Scientist: The target is a DUF5076 domain-containing protein from Nitrobacteraceae.

Target sequence: MSIFKGTRSIDGVRVTVDGQPLDHVLHIRTYGSGFFEWSYEGDEPMQLSLAILNEYYGDQQKALSMTERFMKEIVANFDNDWVMTSEDIRTALLQMHPISTDASVR

Starting nanobody, numbered sequentially along the chain: EVQLLESGGGEVQPGGSLRLSCAASGFAFSLYFMSWYRQAPGKQREWVSTISLGGSTEYAESVKGRFTISRDNAKNTLYLQMSSLRAEDTAVYYCARPKRFQLNPPSEDGLVWGQGTLVTVKP

Predicted starting complex, target first:
């Protein structure tokens, strides 16, 4: 089980997975500036969505396929500080694709 | 038109048990953390417990080991199982939808909460 956390401060934003900085995964795809943002729909929230999903799935193609929907339903609705576990992510994704539970295998 | 409808409150003896339910409608329940709060007469509303989407829980120290929060996403229902009840547990209990993905919400701003259900623990 992994724990994803985001915080916003006067010094900017910080996103971690299990206490370590989350990789922006710019090599997979860069949206806009490549920075992480949340609480709205846009390129930087897309980047955060991709980074979270890549860490969760361990599969670039699967992460890319869900990036926009996860951005719109989850990342765009974060407040300044947020926490999600891998089980929270799994539960959210099941709601988005109820018949695709087995498709998490690819 | 978010609605949260609590039920299951009542009068109970010390050491007794009650199970509270909260029927949720008007939003995608399974995509929200959900909380219980309570307010005793003449006191500030206090946080009781929060449950995440995937079932991670946190509790106020005053209720740990005695209260259990749970949810049924298929039924859009939040529960609070209360046991070993004490006189100080007497309060109106509120189901709440936090605005944020946080297990221990920092404030009551932006909460959506219901009408409440009264729990009375008799001396």
């Amino acid at each position: 089980m992994s724990i994803f956390k985001g915080t916003r401060s006067i010094d900017g934003v910080r996103v971690t997975v299990d206490g370590q900085p989350l990789d922006h995964v710019l090599h997979i795809r860069t949206y806009g500036s490549g920075f992480f943002e949340w609480s709205y729909e846009g390129d930087e929230p897309m980047q955060l969505s991709l980074a979270i999903l890549n860490e969760y799935y361990g599969d670039q193609q699967k992460a890319l396929s869900m990036t926009e929907r996860f951005m719109k339903e989850i990342v765009a609705n974060f407040d300044n500080d947020w926490v999600m576990t891998s089980e929270d992510i799994r539960t959210a994704l099941l709601q988005m694709h109820p018949i695709s539970t087995d498709a998490s295998v690819r | 038109e978010v609605q949260l409808l609590e039920s299951g409150g009542g009068e109970v003896q010390p050491g007794g048990s009650l199970r509270l339910s909260c029927a949720a409608s008007g939003f995608a329940f399974s995509l929200y953390f959900m909380s219980w709060y309570r307010q005793a007469p003449g006191k500030q509303r206090e946080w009781v417990s929060t449950i995440s989407l995937g079932g991670s829980t946190e509790y106020a120290e005053s209720v740990k080991g005695r209260f259990t929060i749970s949810r049924d996403n298929a039924k859009n229902t939040l529960y609070l199982q209360m046991s070993s009840l004490r006189a100080e547990d007497t309060a109106v209990y509120y189901c709440a939808r936090p605005k944020r993905f946080q297990l221990n919400p920092p404030s009551e701003d932006g909460l959506v909460w219901g009408q409440g259900t009264l729990v009375t623990v008799k001396p």

All structures and binding outcomes here come from computational prediction rather than measurement.

The first design swaps the binder's Gly54 to Ser in CDR2, where the glycine backbone hydrogen-bonds to the target's Asp88. What happens?

Colleague: It comes out far behind the starting nanobody in the prediction, with no reliable placement on the target. The loop may need a backbone shape that glycine adopts most easily. The start remains the working design.

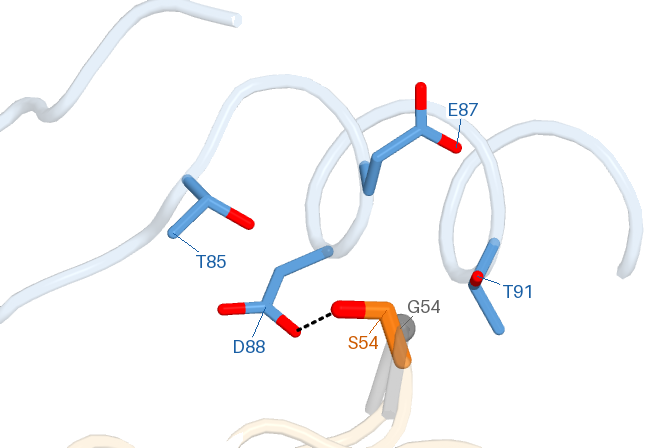
Gly54 to Ser, with the old residue gray, the new side chain orange, and target residues Thr85, Glu87, Asp88 and Thr91 blue. Throughout, dashed lines are the polar contacts of just the one model drawn; the text follows the consensus of the predictions, so the two can differ.

Scientist: In CDR3, Phe101 packs against the target's Ile74, Asn77, Phe78 and Met84, and pairs its backbone with that of Val83. What about Phe101 to Trp?

Colleague: The modelled interface deteriorates, so Phe stays. Trp still meets Ile74, Phe78 and Met84 but loses Asn77 and the Val83 bond, while the binder's Gln102 stops packing against target Asp81. The larger ring probably displaces the loop.

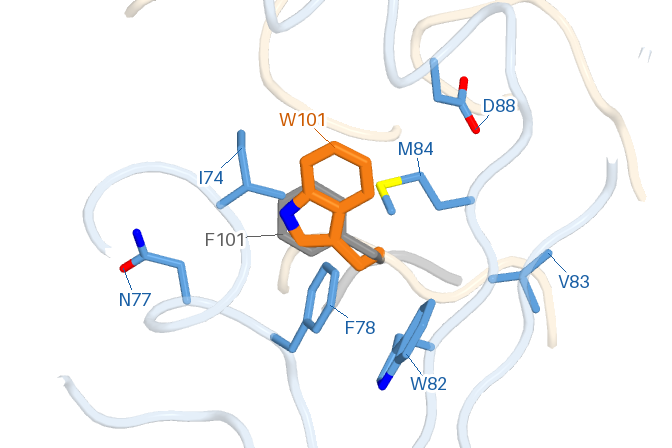
Phe101 to Trp, among target residues Ile74, Asn77, Phe78, Val83 and Met84.

Scientist: And Leu53 to Asn in CDR2? The leucine rests against the target's Asp88 and Thr91, and its backbone hydrogen-bonds to Asp88.

Colleague: That underperforms heavily in silico, leaving no dependable binding arrangement. A polar amide is likely a poor substitute for leucine's nonpolar surface against this helix.

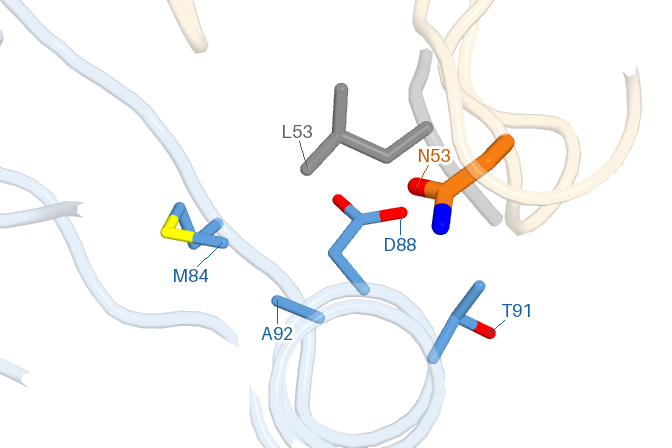
Leu53 to Asn, beside target residues Met84, Asp88, Thr91 and Ala92.

Scientist: Gln102 in CDR3 lies against target Asp81 and hydrogen-bonds to its backbone. How does Gln102 to Ser fare?

Colleague: It comes out about level in the prediction and isn't adopted. Serine only grazes the target's Asp79 and Asp81, which suggests the glutamine's contacts contribute little.

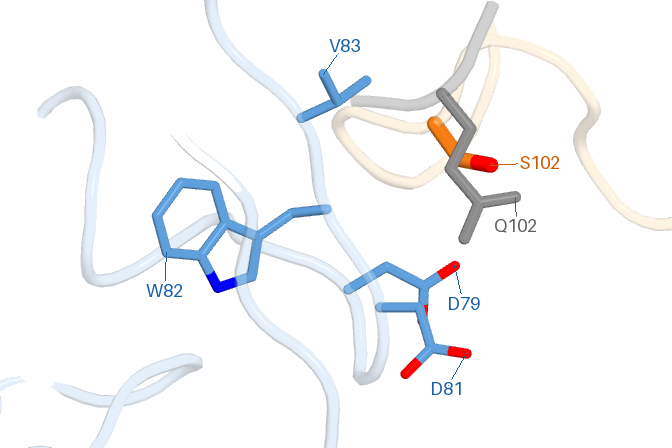
Gln102 to Ser, near target residues Asp79, Asp81, Trp82 and Val83.

Scientist: Ser52 in CDR2 hydrogen-bonds to target Asp88. What does Ser52 to Arg do?

Colleague: It is predicted to destabilize the complex severely, and the binder's position becomes uncertain. Arginine can pair with aspartate, but it is probably too long for a spot where a short hydroxyl already reaches.

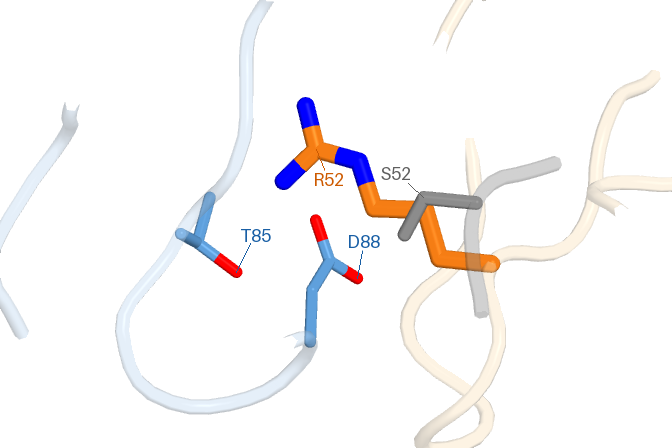
Ser52 to Arg, with target residues Thr85 and Asp88.

Scientist: Back at the binder's Phe101, which covers the target patch around Ile74 and Met84, what about Phe101 to Ile?

Colleague: The modelled interface holds roughly steady, and the working design keeps Phe. Isoleucine contacts the target's Ile74, Asn77 and Phe78, loses Met84, and shifts its backbone bonding from Val83 to Asn77 and Asp79. Elsewhere in the binder, Leu53 gains target Ala92, Arg100 bonds to the backbone of target Ala76, and Gln102 lets go of target Asp81. These gains and losses may cancel, and an aromatic ring seems dispensable.

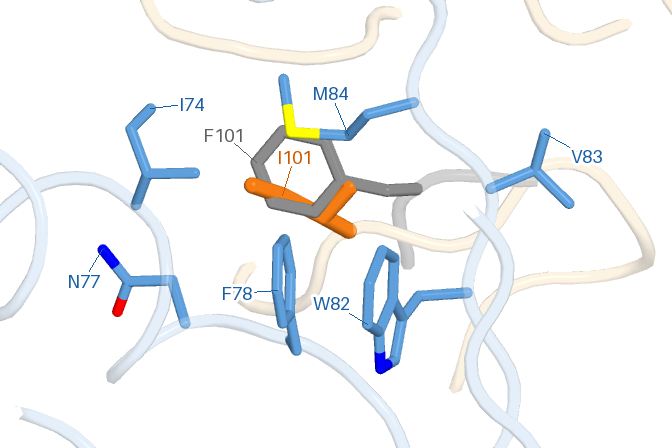
Phe101 to Ile, among target residues Ile74, Asn77, Phe78, Val83 and Met84.

Scientist: Suppose the swap is Leu53 to Arg, where the binder leans on the target's Asp88 and Thr91?

Colleague: The design falls far behind in the prediction, with no convincing complex. Any attraction to Asp88 apparently cannot make up for losing leucine's compact, nonpolar fit.

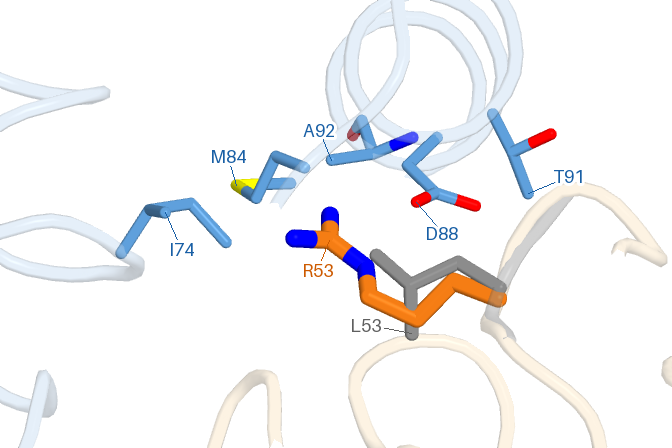
Leu53 to Arg, laid onto the earlier design's pose near target residues Met84, Asp88, Thr91 and Ala92.

Scientist: What of Phe101 to Asp, replacing the binder's ring against target Ile74, Phe78 and Met84?

Colleague: The modelled interface deteriorates sharply, and no trustworthy pose emerges. Burying a negative charge among those hydrophobic side chains is probably costly.

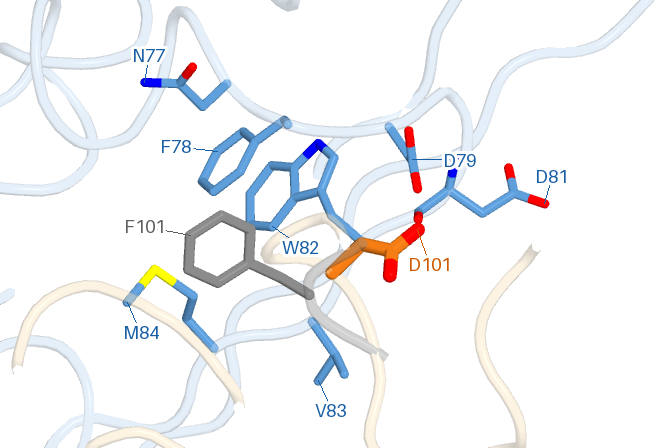
Phe101 to Asp, near target residues Asn77, Phe78, Asp79, Asp81 and Met84.

Scientist: And Leu53 to Ser, at the binder's contact with target Asp88 and Thr91?

Colleague: It underperforms by a wide margin in silico and cannot be placed reliably. With Asn, Arg and Ser all far behind despite their different sizes, the likely common cause is lost hydrophobic packing.

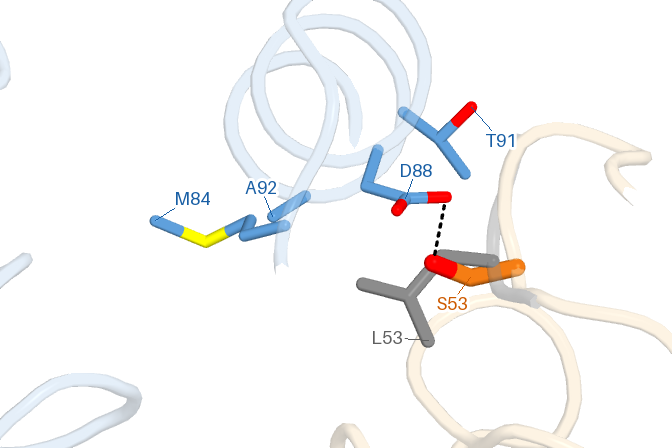
Leu53 to Ser, beside target residues Met84, Asp88, Thr91 and Ala92.

Scientist: How about Ser52 to Glu, changing the binder residue that hydrogen-bonds to target Asp88?

Colleague: That is predicted to destabilize the complex greatly, leaving the binding mode unresolved. Glutamate may repel Asp88, but since arginine also fares poorly, excess size could explain both.

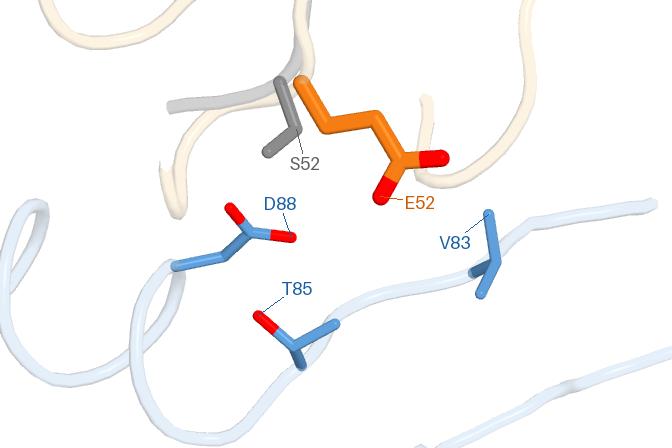
Ser52 to Glu, laid onto the earlier design's pose near target residues Val83, Thr85 and Asp88.

Scientist: Asn104 in CDR3 makes no lasting contact with the target. What happens with Asn104 to Arg?

Colleague: It comes out ahead in the prediction and becomes the working design. The arginine has no consistent target partner either, so contacts don't explain the gain. Longer-range attraction to this acidic face of the target is one possibility.

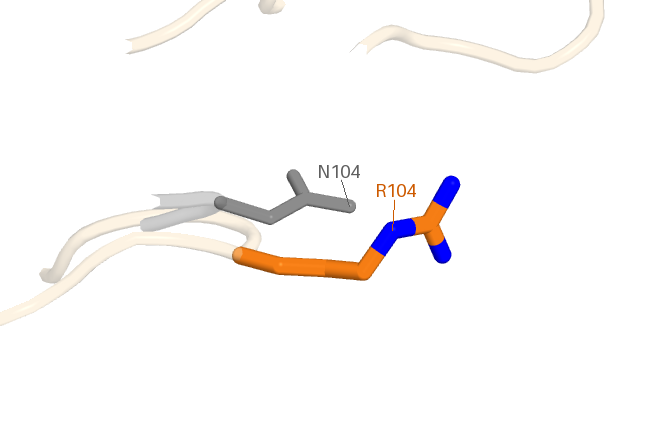
Asn104 to Arg, with no target residue close enough to draw.

Scientist: With Arg104 in the binder, what does Gly54 to Ser do at the backbone contact with target Asp88?

Colleague: It lands far behind the new working design in the prediction, again without a credible pose. The apparent need for glycine persists despite the change in CDR3.

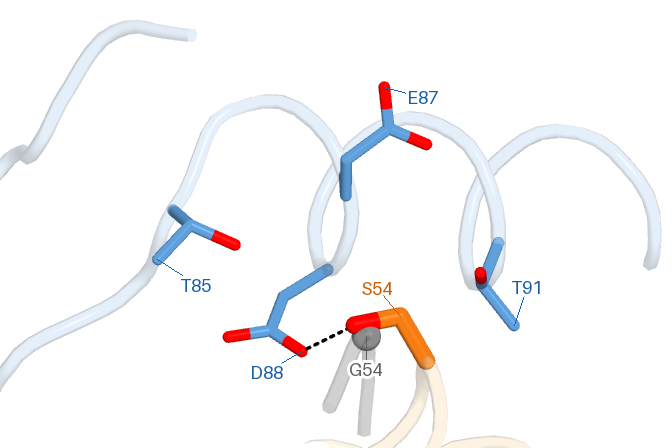
Gly54 to Ser, near target residues Thr85, Glu87, Asp88 and Thr91.

Scientist: Ser56 in CDR2 only brushes the target's Thr85. What about Ser56 to Asn?

Colleague: The modelled interface deteriorates drastically, and the binder has no well-defined position. So light a contact doesn't account for that. Asparagine might crowd the site or alter the loop's shape.

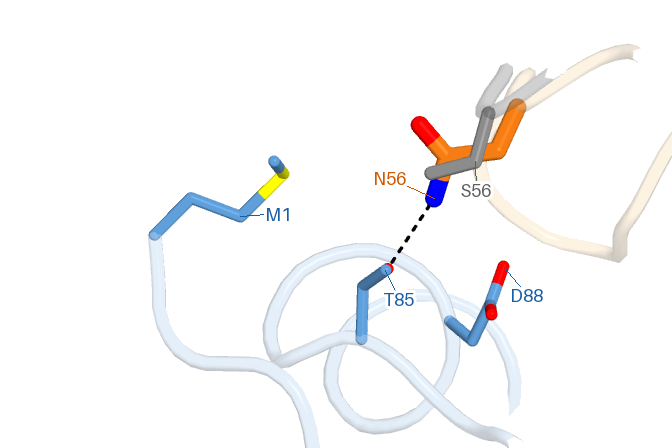
Ser56 to Asn, with target residues Met1, Thr85 and Asp88.

Scientist: Arg100 in CDR3 hydrogen-bonds to the backbone of target Glu73. How does Arg100 to Leu fare?

Colleague: It underperforms severely in silico, with no clear docking arrangement. Leucine's side chain can neither donate that bond nor complement the target's nearby acidic residues, and either loss could matter.

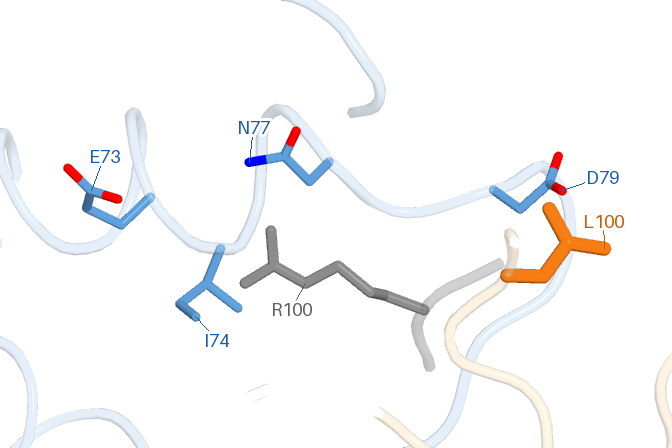
Arg100 to Leu, laid onto the earlier design's pose near target residues Glu73, Ile74, Asn77 and Asp79.

Scientist: Leu111, also in CDR3, has no persistent contact with the target. What does Leu111 to Gln do?

Colleague: It is predicted to stabilize the complex, and it joins Arg104 in the working design. Gln111 makes no regular contact itself, but the binder's Arg100 now rests against target Ser39. The benefit may be indirect, through the way CDR3 sits.

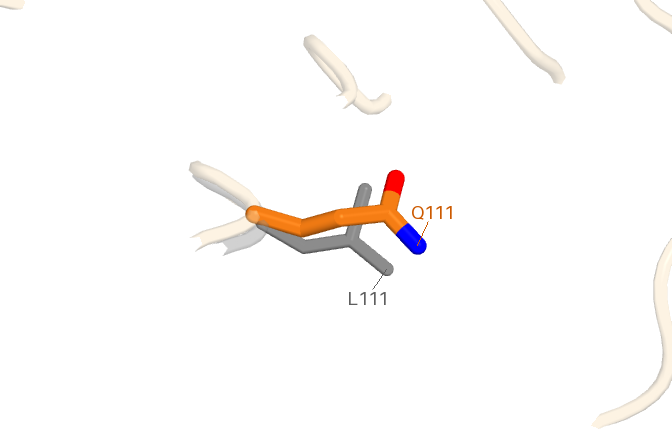
Leu111 to Gln, with the old binder laid onto the new pose and no target residue close enough to draw.

Scientist: And Gly54 to Lys, where the binder's backbone bonds to target Asp88?

Colleague: That comes out far behind in the prediction, and its placement is unreliable. Even with the target's Glu87 and Asp88 nearby, lysine fares poorly, as serine does. This suggests a constraint on space or backbone shape.

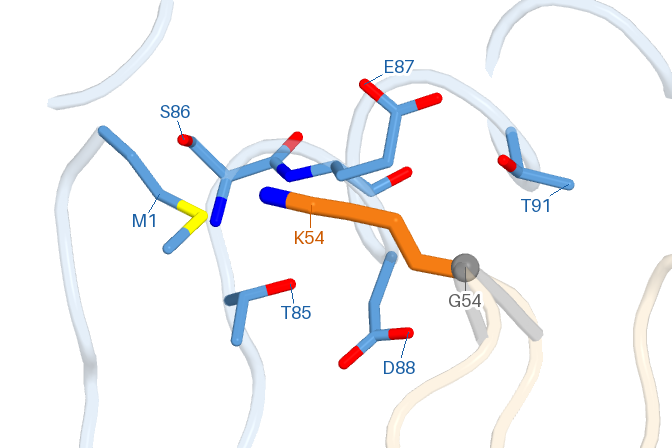
Gly54 to Lys, laid onto the earlier design's pose near target residues Thr85, Glu87, Asp88 and Thr91.

Scientist: Which design is best overall?

Colleague: The one carrying Asn104 to Arg and Leu111 to Gln. It far outperforms the start in silico, although confidence in its predicted interface is only moderate.

Its sequence is: EVQLLESGGGEVQPGGSLRLSCAASGFAFSLYFMSWYRQAPGKQREWVSTISLGGSTEYAESVKGRFTISRDNAKNTLYLQMSSLRAEDTAVYYCARPKRFQLRPPSEDGQVWGQGTLVTVKP

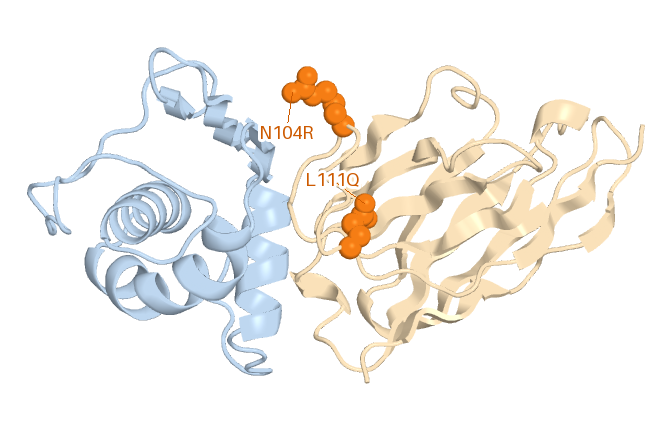
The whole final complex, with the target pale blue, the binder pale orange and the side chains that differ from the start as orange spheres.

Scientist: So what does this target want from a binder?

Colleague: The predictions favor two anchors. One is CDR2 against the target helix bearing Asp88. In the final complex, the binder's Ser52 and the backbone of Gly54 hydrogen-bond to that aspartate, while Leu53 lies against target Asp88, Thr91 and Ala92. The favored pattern is small serines at 52 and 56, a hydrophobic side chain at 53 and glycine at 54. CDR1 sits alongside, untested by swaps, with Ser30 bonding to target Gln95, Leu31 meeting target Ala92 and Gln95, and Phe33 meeting target Met84.

The other anchor is CDR3. Position 101 suits a hydrophobic side chain, Phe or Ile, against the target's Ile74, Asn77 and Phe78, and its backbone ends up bonded to Asn77 and Asp79. Position 100 favors arginine, which reaches the target backbone at Ser39 and Ala76, whereas position 102 tolerates serine.

The predictions argue against long, charged side chains at binder positions 52 to 54, even positive ones near the target's Asp88. They also disfavor polar residues at 53, and Asp or the bulkier Trp at 101. They favor preserving both anchors and adjusting CDR3 outside the direct contacts, here with Arg at 104 and Gln at 111.